Engineer: The target is a PhnB-like domain-containing protein: MATKTDNKLVTCLWFDHGEARKAAEFYAATFPDSHVGPAMTAGADYPGGHRGTELTVEFTVLGRAFVGLNGGPNFKPNEAISFQVYTDDQEETDRYWNAIVSNGGQESECSWCKDRWGFSWQIVPRVLMEGMTHPDPAVAKRVMEAMMTMRKIDIATIEAAIAGKETADA

The starting minibinder is: GEERKRQIRRKLEELDEFLQEIDEQGGPTEAQHRELLKRLVDLVAAIAAANSTELADLFFEVAEKHDIPAPLQYWAQRYLAVHMR

In silico complex, binder last:
Amino acid sequence: MATKTDNKLVTCLWFDHGEARKAAEFYAATFPDSHVGPAMTAGADYPGGHRGTELTVEFTVLGRAFVGLNGGPNFKPNEAISFQVYTDDQEETDRYWNAIVSNGGQESECSWCKDRWGFSWQIVPRVLMEGMTHPDPAVAKRVMEAMMTMRKIDIATIEAAIAGKETADA
Amino acid sequence: GEERKRQIRRKLEELDEFLQEIDEQGGPTEAQHRELLKRLVDLVAAIAAANSTELADLFFEVAEKHDIPAPLQYWAQRYLAVHMR
């Protein structure tokens, strides 16, 4: 589903092993407002593929425009770029996290994980950010203490960390 | 004050030594990992309360030296950005 508007920014993801389409399909199945769009085929042989195979696959993730490039083995993603996805409840958090990790991905710490292709994701419930940025530093410290022991974020634990300060002297 | 910052600096030196021990043994034990997380949180909060950009810079210098994982450095940066003036 390619946009017809003047959308000038498109995120290009580099893939090895011709996997751009598989990634696009995975993201489209995982996130809302996400779809696989047109492909363009290679006009000549190159390190990432053969003439006539898919060079690029357009797609959207959470309404944002992407292109997957079957560029071959020369570049690998790292933590210098990550996709931060805010979530509204535990079910949504679990759904995205488990989809990524259970389909060839890898857990990291403190809301971070990597997908099967090595791209970094942060699955961040809004309450975690509210807690980490709380104006009372005692609350923020408690939230940070709780979060630092987690991989996938447990919202109830974060809410308990926040609430302990807010109920103290009311 | 000056005494609080001196204590923080000493704790940063102790963290550097602790991480050096972990590096030399090829990685932390489970108990060392829990202790590391505790030290990181306590230091970040103390640096923010002391409002010291010098100590914050030293903290990240130690973190970079010992390859502290990006998620931990990211959240330390976010905490300091919000809670230092």

All structures and binding effects here are predicted by computation rather than measured.

What does p.Glu30Pro do in the binder's helix 2?

Analyst: Glu30 has no lasting contact with the target, and predicted binding is essentially unchanged. Proline makes no lasting contact either, so the starting design remains the baseline.

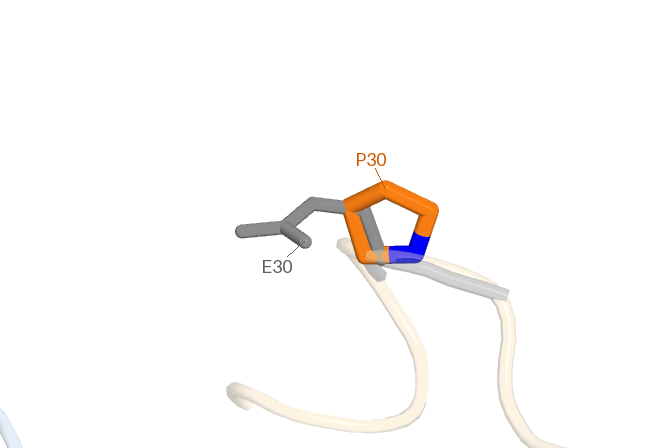
The p.Glu30Pro site, with the old side chain gray and the new one orange; target residues, blue in close-ups, are too distant to appear here. Throughout, dashed lines are the polar contacts of just the one model drawn; some don't hold up in repeat predictions, and the text doesn't count them.

Engineer: What about p.Ala45Ser/p.Trp75His?

Analyst: Ala45, in helix 2, rests against target Lys141. Trp75, in helix 4, hydrogen-bonds to the backbone of target Cys110 and nestles among Cys110, Leu128, Met129, Met132 and Met147. The pair is predicted to impair binding severely. No reliable bound arrangement emerges. Histidine may be too small and polar for that hydrophobic pocket, but the two edits cannot be separated.

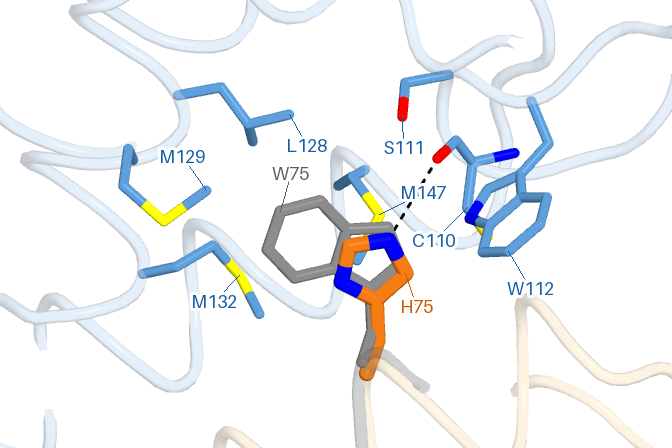
The p.Trp75His edit among target residues including Cys110, Leu128, Met132 and Met147.

Engineer: How does p.Tyr74Thr/p.Trp75Val fare?

Analyst: Beside the pocket-filling Trp75, Tyr74 hydrogen-bonds to target Gln84 and lies against Trp112 and Gln122. This mutant is predicted to impair binding. Thr74 only grazes target Trp112, while Val75 meets target Cys110, Met144, Met147 and Met148 without the backbone bond. Binder Arg78 and Tyr79 gain hydrogen bonds, apparently too little to replace two aromatic rings.

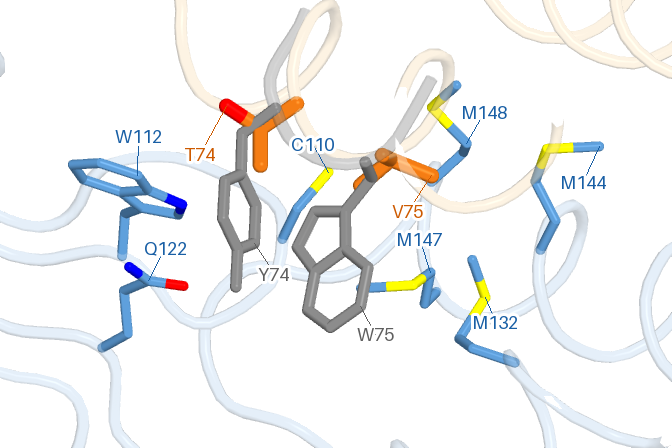
The p.Tyr74Thr/p.Trp75Val edits with target residues including Cys110, Trp112, Gln122 and Met147.

Engineer: And p.Ala70Arg, in helix 4?

Analyst: Ala70 sits against target Glu79. The edit is predicted to impair binding. Despite its opposite charge, arginine only brushes the glutamate and forms no salt bridge, and binder Leu37 loses target Met148. Alanine's close fit may matter more than charge.

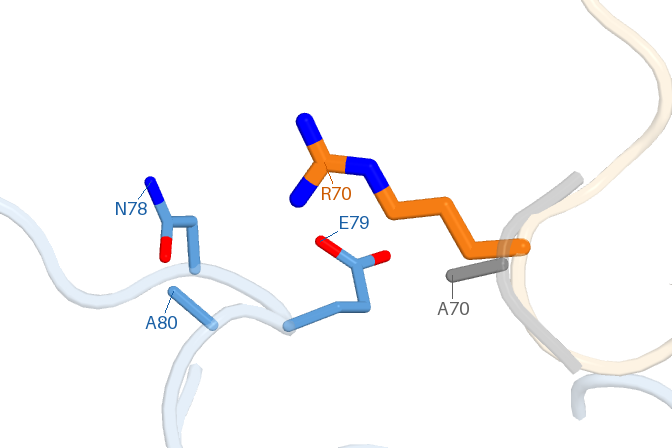
The p.Ala70Arg edit beside target Asn78, Glu79 and Ala80.

Engineer: What happens with p.Tyr74Val?

Analyst: This removes the tyrosine that reaches target Gln84, Trp112 and Gln122, and is predicted to impair binding greatly. Valine holds no stable contact, and binder Leu37, Leu40 and Ala70 lose contacts too. Binder Arg78 picks up a hydrogen bond to target Gln84 without rescuing the mutant, which suggests that the ring's packing matters.

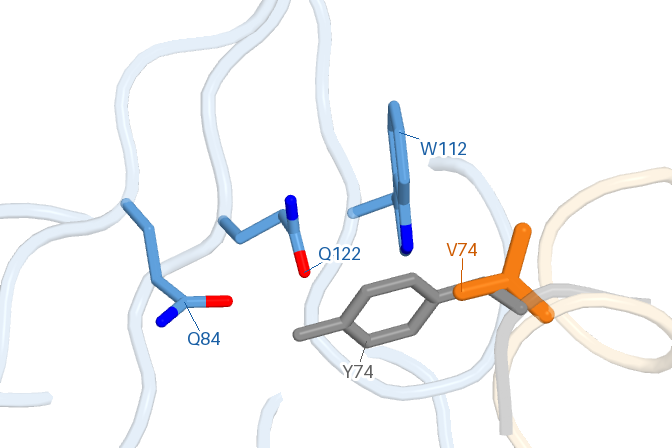
The p.Tyr74Val edit with target Gln84, Trp112 and Gln122.

Engineer: What about p.His33Leu/p.Arg34Ala, in helix 2?

Analyst: His33 just grazes target Glu109, and Arg34 has no regular partner on the target. Together the edits are predicted to improve binding, and this mutant becomes the baseline. Neither new residue keeps a target contact, though binder Pro69 now leans on target Glu109. Leucine and alanine both favor helices, so the benefit may be indirect. The contacts do not settle the cause, or which edit contributes.

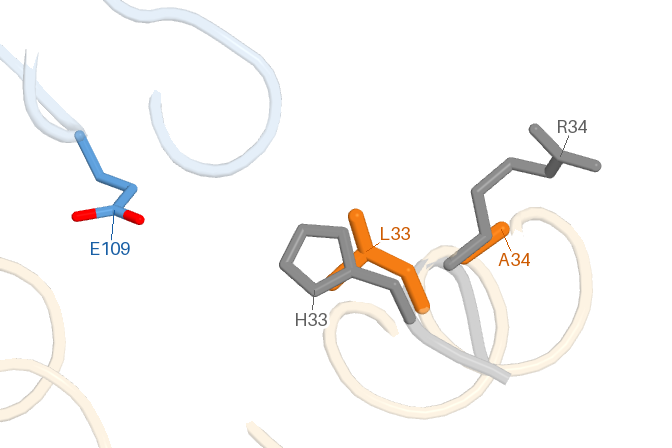
The p.His33Leu/p.Arg34Ala edits with target Glu109.

Engineer: How does p.Val41Gln/p.His83Leu compare with that baseline?

Analyst: Val41, in helix 2, fits among target Lys141, Met144, Glu145 and Met148. His83, in helix 4, hydrogen-bonds to the backbone of target His134 and touches Pro137 and Ala140. The combination is predicted to impair binding sharply. Gln41 bonds to the backbone of target Glu145 but packs only against Met148, while Leu83 keeps the packing without the hydrogen bond. The salt bridge from binder Asp42 to target Lys141 also disappears. Looser packing along helix 2 is a plausible cause, though either edit could contribute.

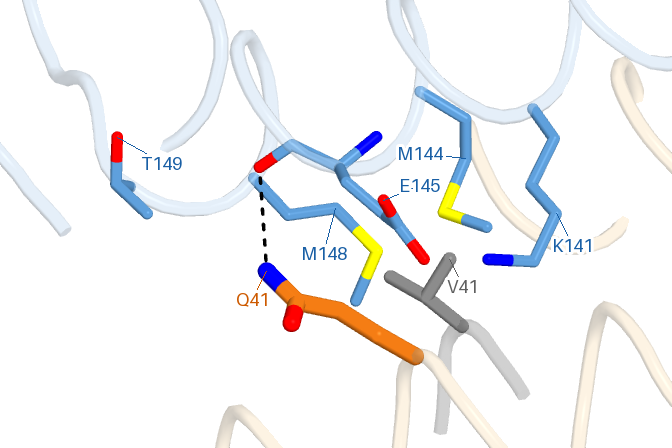
The p.Val41Gln edit with target Lys141, Met144, Glu145, Met148 and Thr149.

Engineer: What does p.Ala70Ser do?

Analyst: It adds a hydroxyl to the methyl group facing target Glu79, and is predicted to impair binding severely. Serine fails to hold that contact, and binder Leu37 again loses target Met148. Being small is apparently insufficient, and alanine's nonpolar surface or helix preference may count too.

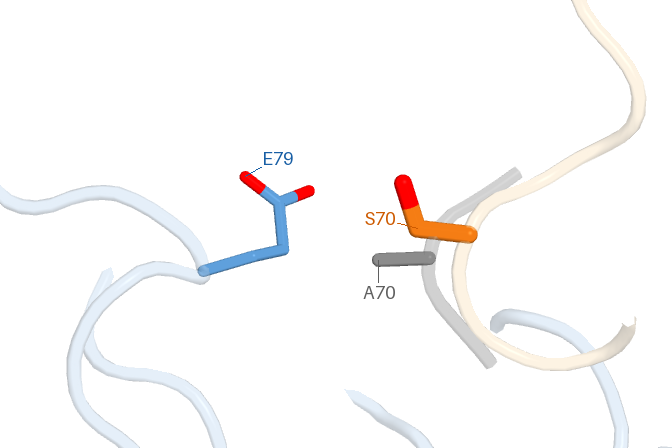
The p.Ala70Ser edit beside target Glu79.

Engineer: And p.Pro69Ser?

Analyst: Pro69, in the loop before helix 4, touches target Glu109. Predicted binding stays about level, so the baseline keeps proline. Serine hydrogen-bonds to the same glutamate, perhaps an even trade for the packing.

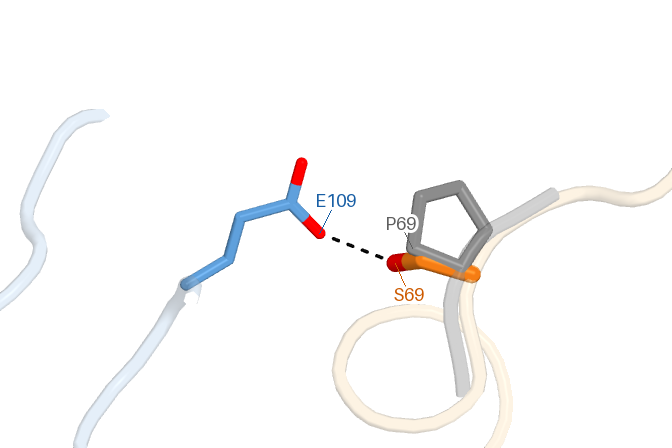
The p.Pro69Ser edit beside target Glu109.

Engineer: What happens with p.Ala70Leu?

Analyst: The alanine against target Glu79 gives way to a larger nonpolar residue, which is predicted to impair binding greatly. Leucine hardly meets the glutamate, and binder Leu37 loses target Met148 once more. Charged, polar and hydrophobic replacements all share that loss, suggesting that alanine helps seat the binder as a whole.

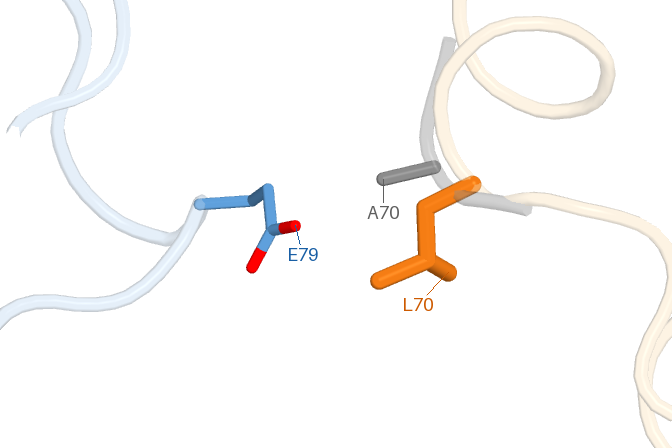
The p.Ala70Leu edit beside target Glu79.

Engineer: How about p.Pro71Leu/p.Tyr79Ile, both in helix 4?

Analyst: Pro71 lies against target Glu109 and Trp112, and Tyr79 covers target Met132, Ala140 and Met144. Changing both is predicted to impair binding severely. The mutant cannot be placed on the target with confidence, so its contacts are unknown. Reshaping two packing sites at once may be too disruptive.

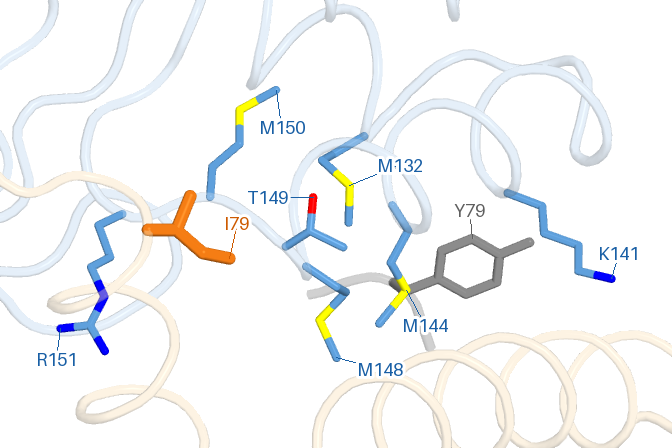
The p.Tyr79Ile edit, overlaid on the baseline's pose, with target residues including Met132, Lys141, Met144 and Met148.

Engineer: What about p.Pro69Ala/p.Trp75Tyr?

Analyst: Pro69 touches target Glu109, while Trp75 bonds to the backbone of target Cys110 and fills the pocket, which in this baseline includes target Val124. The mutant is predicted to impair binding heavily. Ala69 has no persistent contact. Tyr75 bonds to target Ser111 instead and loses Val124 and Leu128. Poorer pocket filling is plausible, but this pair alone cannot assign the cause.

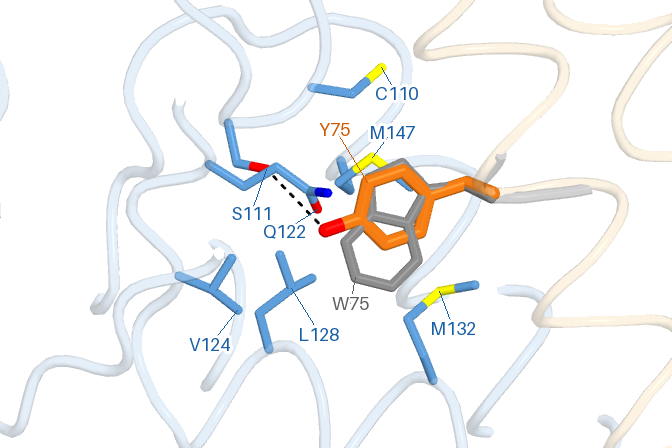
The p.Trp75Tyr edit with target residues including Cys110, Ser111, Val124 and Leu128.

Engineer: And p.Trp75Tyr by itself?

Analyst: Replacing only the pocket tryptophan is also predicted to impair binding heavily, so this edit suffices for a large loss. Tyrosine again bonds to target Ser111 and keeps Cys110, Met132 and Met147, but misses Val124, Leu128 and Met129. The pocket seems to prefer the broad indole, whose NH can donate a hydrogen bond to the target backbone.

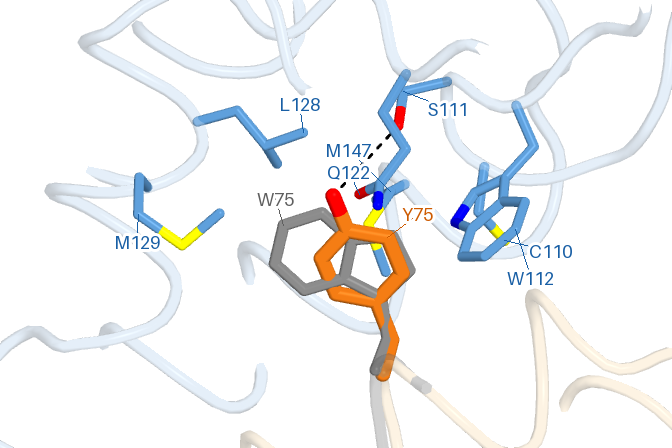
The p.Trp75Tyr edit with target residues including Cys110, Ser111, Met129 and Met147.

Engineer: What does p.Pro71Arg do?

Analyst: Pro71 rests on target Glu109 and Trp112. Its replacement is predicted to impair binding. Arginine keeps both partners and even adds a salt bridge to target Glu109 and a hydrogen bond to Ser108. However, binder Leu40, Val44 and Pro69 lose target Met148, Met144 and Glu109, respectively. The local polar gains probably cost more in packing elsewhere than they return.

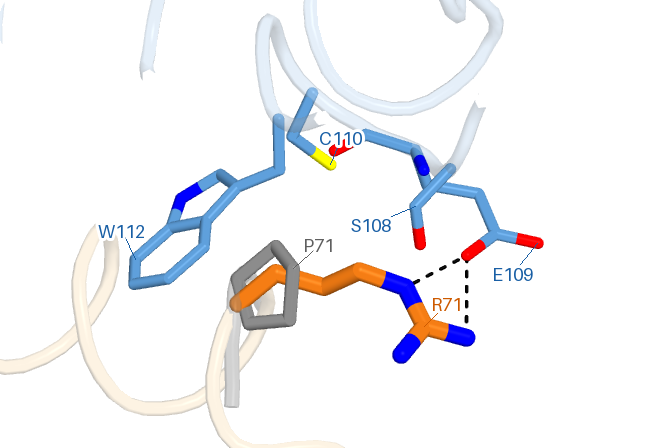
The p.Pro71Arg edit with target Ser108, Glu109, Cys110 and Trp112.

Engineer: How does p.Tyr79Asp fare?

Analyst: Tyr79 spans target Met132, Ala140 and Met144, and the edit is predicted to impair binding. Aspartate only skims all three. A short, charged side chain is likely a poor cover for this nonpolar patch.

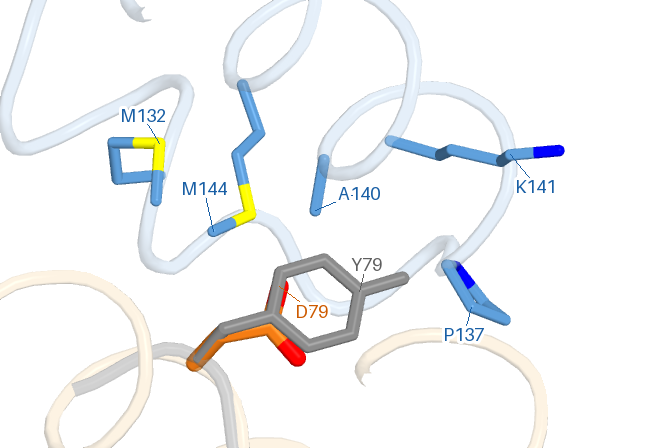
The p.Tyr79Asp edit with target Met132, Pro137, Ala140, Lys141 and Met144.

Engineer: What happens with p.Leu72Tyr?

Analyst: Leu72, in helix 4, touches target Met148. This edit is predicted to improve binding and joins the baseline. Tyrosine keeps that contact and also reaches target Glu109 and Cys110, although binder Pro69 lets go of Glu109. The longer aromatic side chain probably helps by bridging the target's helix and the nearby strand and loop.

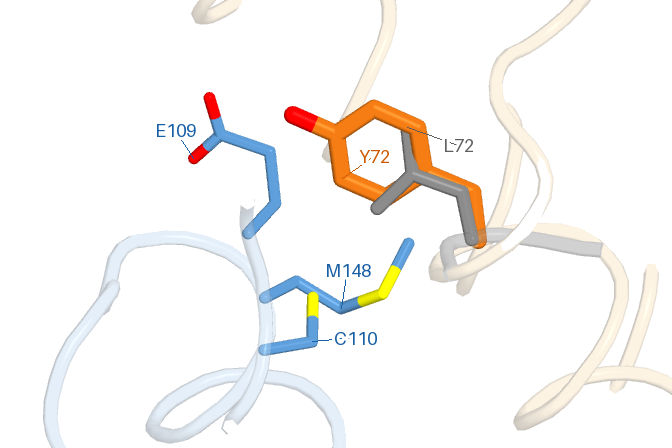
The p.Leu72Tyr edit with target Glu109, Cys110 and Met148.

Engineer: And p.Ala70Asn/p.Tyr79Trp?

Analyst: Ala70 meets target Glu79. Tyr79 covers target Met132, Ala140 and Met144, and in this baseline hydrogen-bonds to the backbone of Pro137. The pair is predicted to impair binding severely, and no dependable bound structure emerges. The other replacements of Ala70 make asparagine a suspect, but tryptophan's own effect remains unknown.

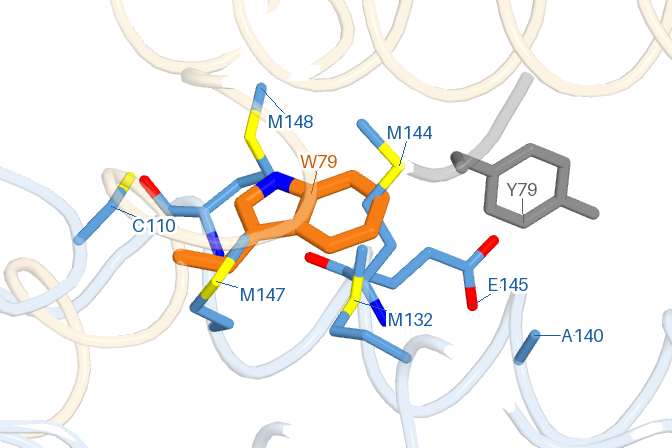
The p.Tyr79Trp edit, overlaid on the baseline's pose, with target residues including Met132, Ala140 and Met144.

Engineer: Which design is best overall?

Analyst: The one carrying p.His33Leu/p.Arg34Ala/p.Leu72Tyr. Together these edits are predicted to improve binding greatly over the start, with a confidently modelled interface.

Its sequence is: GEERKRQIRRKLEELDEFLQEIDEQGGPTEAQLAELLKRLVDLVAAIAAANSTELADLFFEVAEKHDIPAPYQYWAQRYLAVHMR

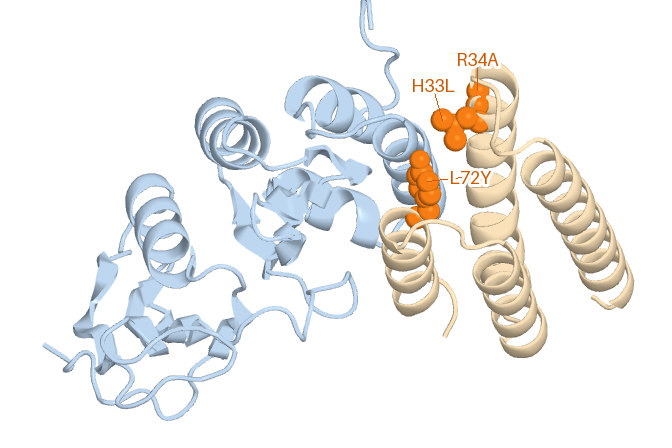
The whole final complex, with the target pale blue, the binder pale orange and the side chains that differ from the start as orange spheres.

Engineer: What does this target want from a binder?

Analyst: The predictions favor aromatic side chains along binder helix 4. Position 75 suits tryptophan, which fills the methionine-rich pocket and bonds to the backbone of target Cys110. Tyrosine suits position 74 against target Gln84 and Trp112, position 79 over target Met132 and Met144, and position 72 between target Cys110 and Met148. Alongside them, alanine is favored at 70 and proline at 71.

Helix 2 supplies a second surface, with binder Leu37, Leu40, Val41 and Val44 covering target Met144 and Met148, and binder Asp42 pairing with target Lys141. Binder Leu33 and Ala34 are favored as a pair despite lacking stable contacts, while positions 30 and 69 tolerate proline and serine, respectively.

The predictions argue against shrinking the aromatic anchors, putting aspartate on the nonpolar patch, replacing binder Ala70, or giving up hydrophobic packing for an extra hydrogen bond or salt bridge.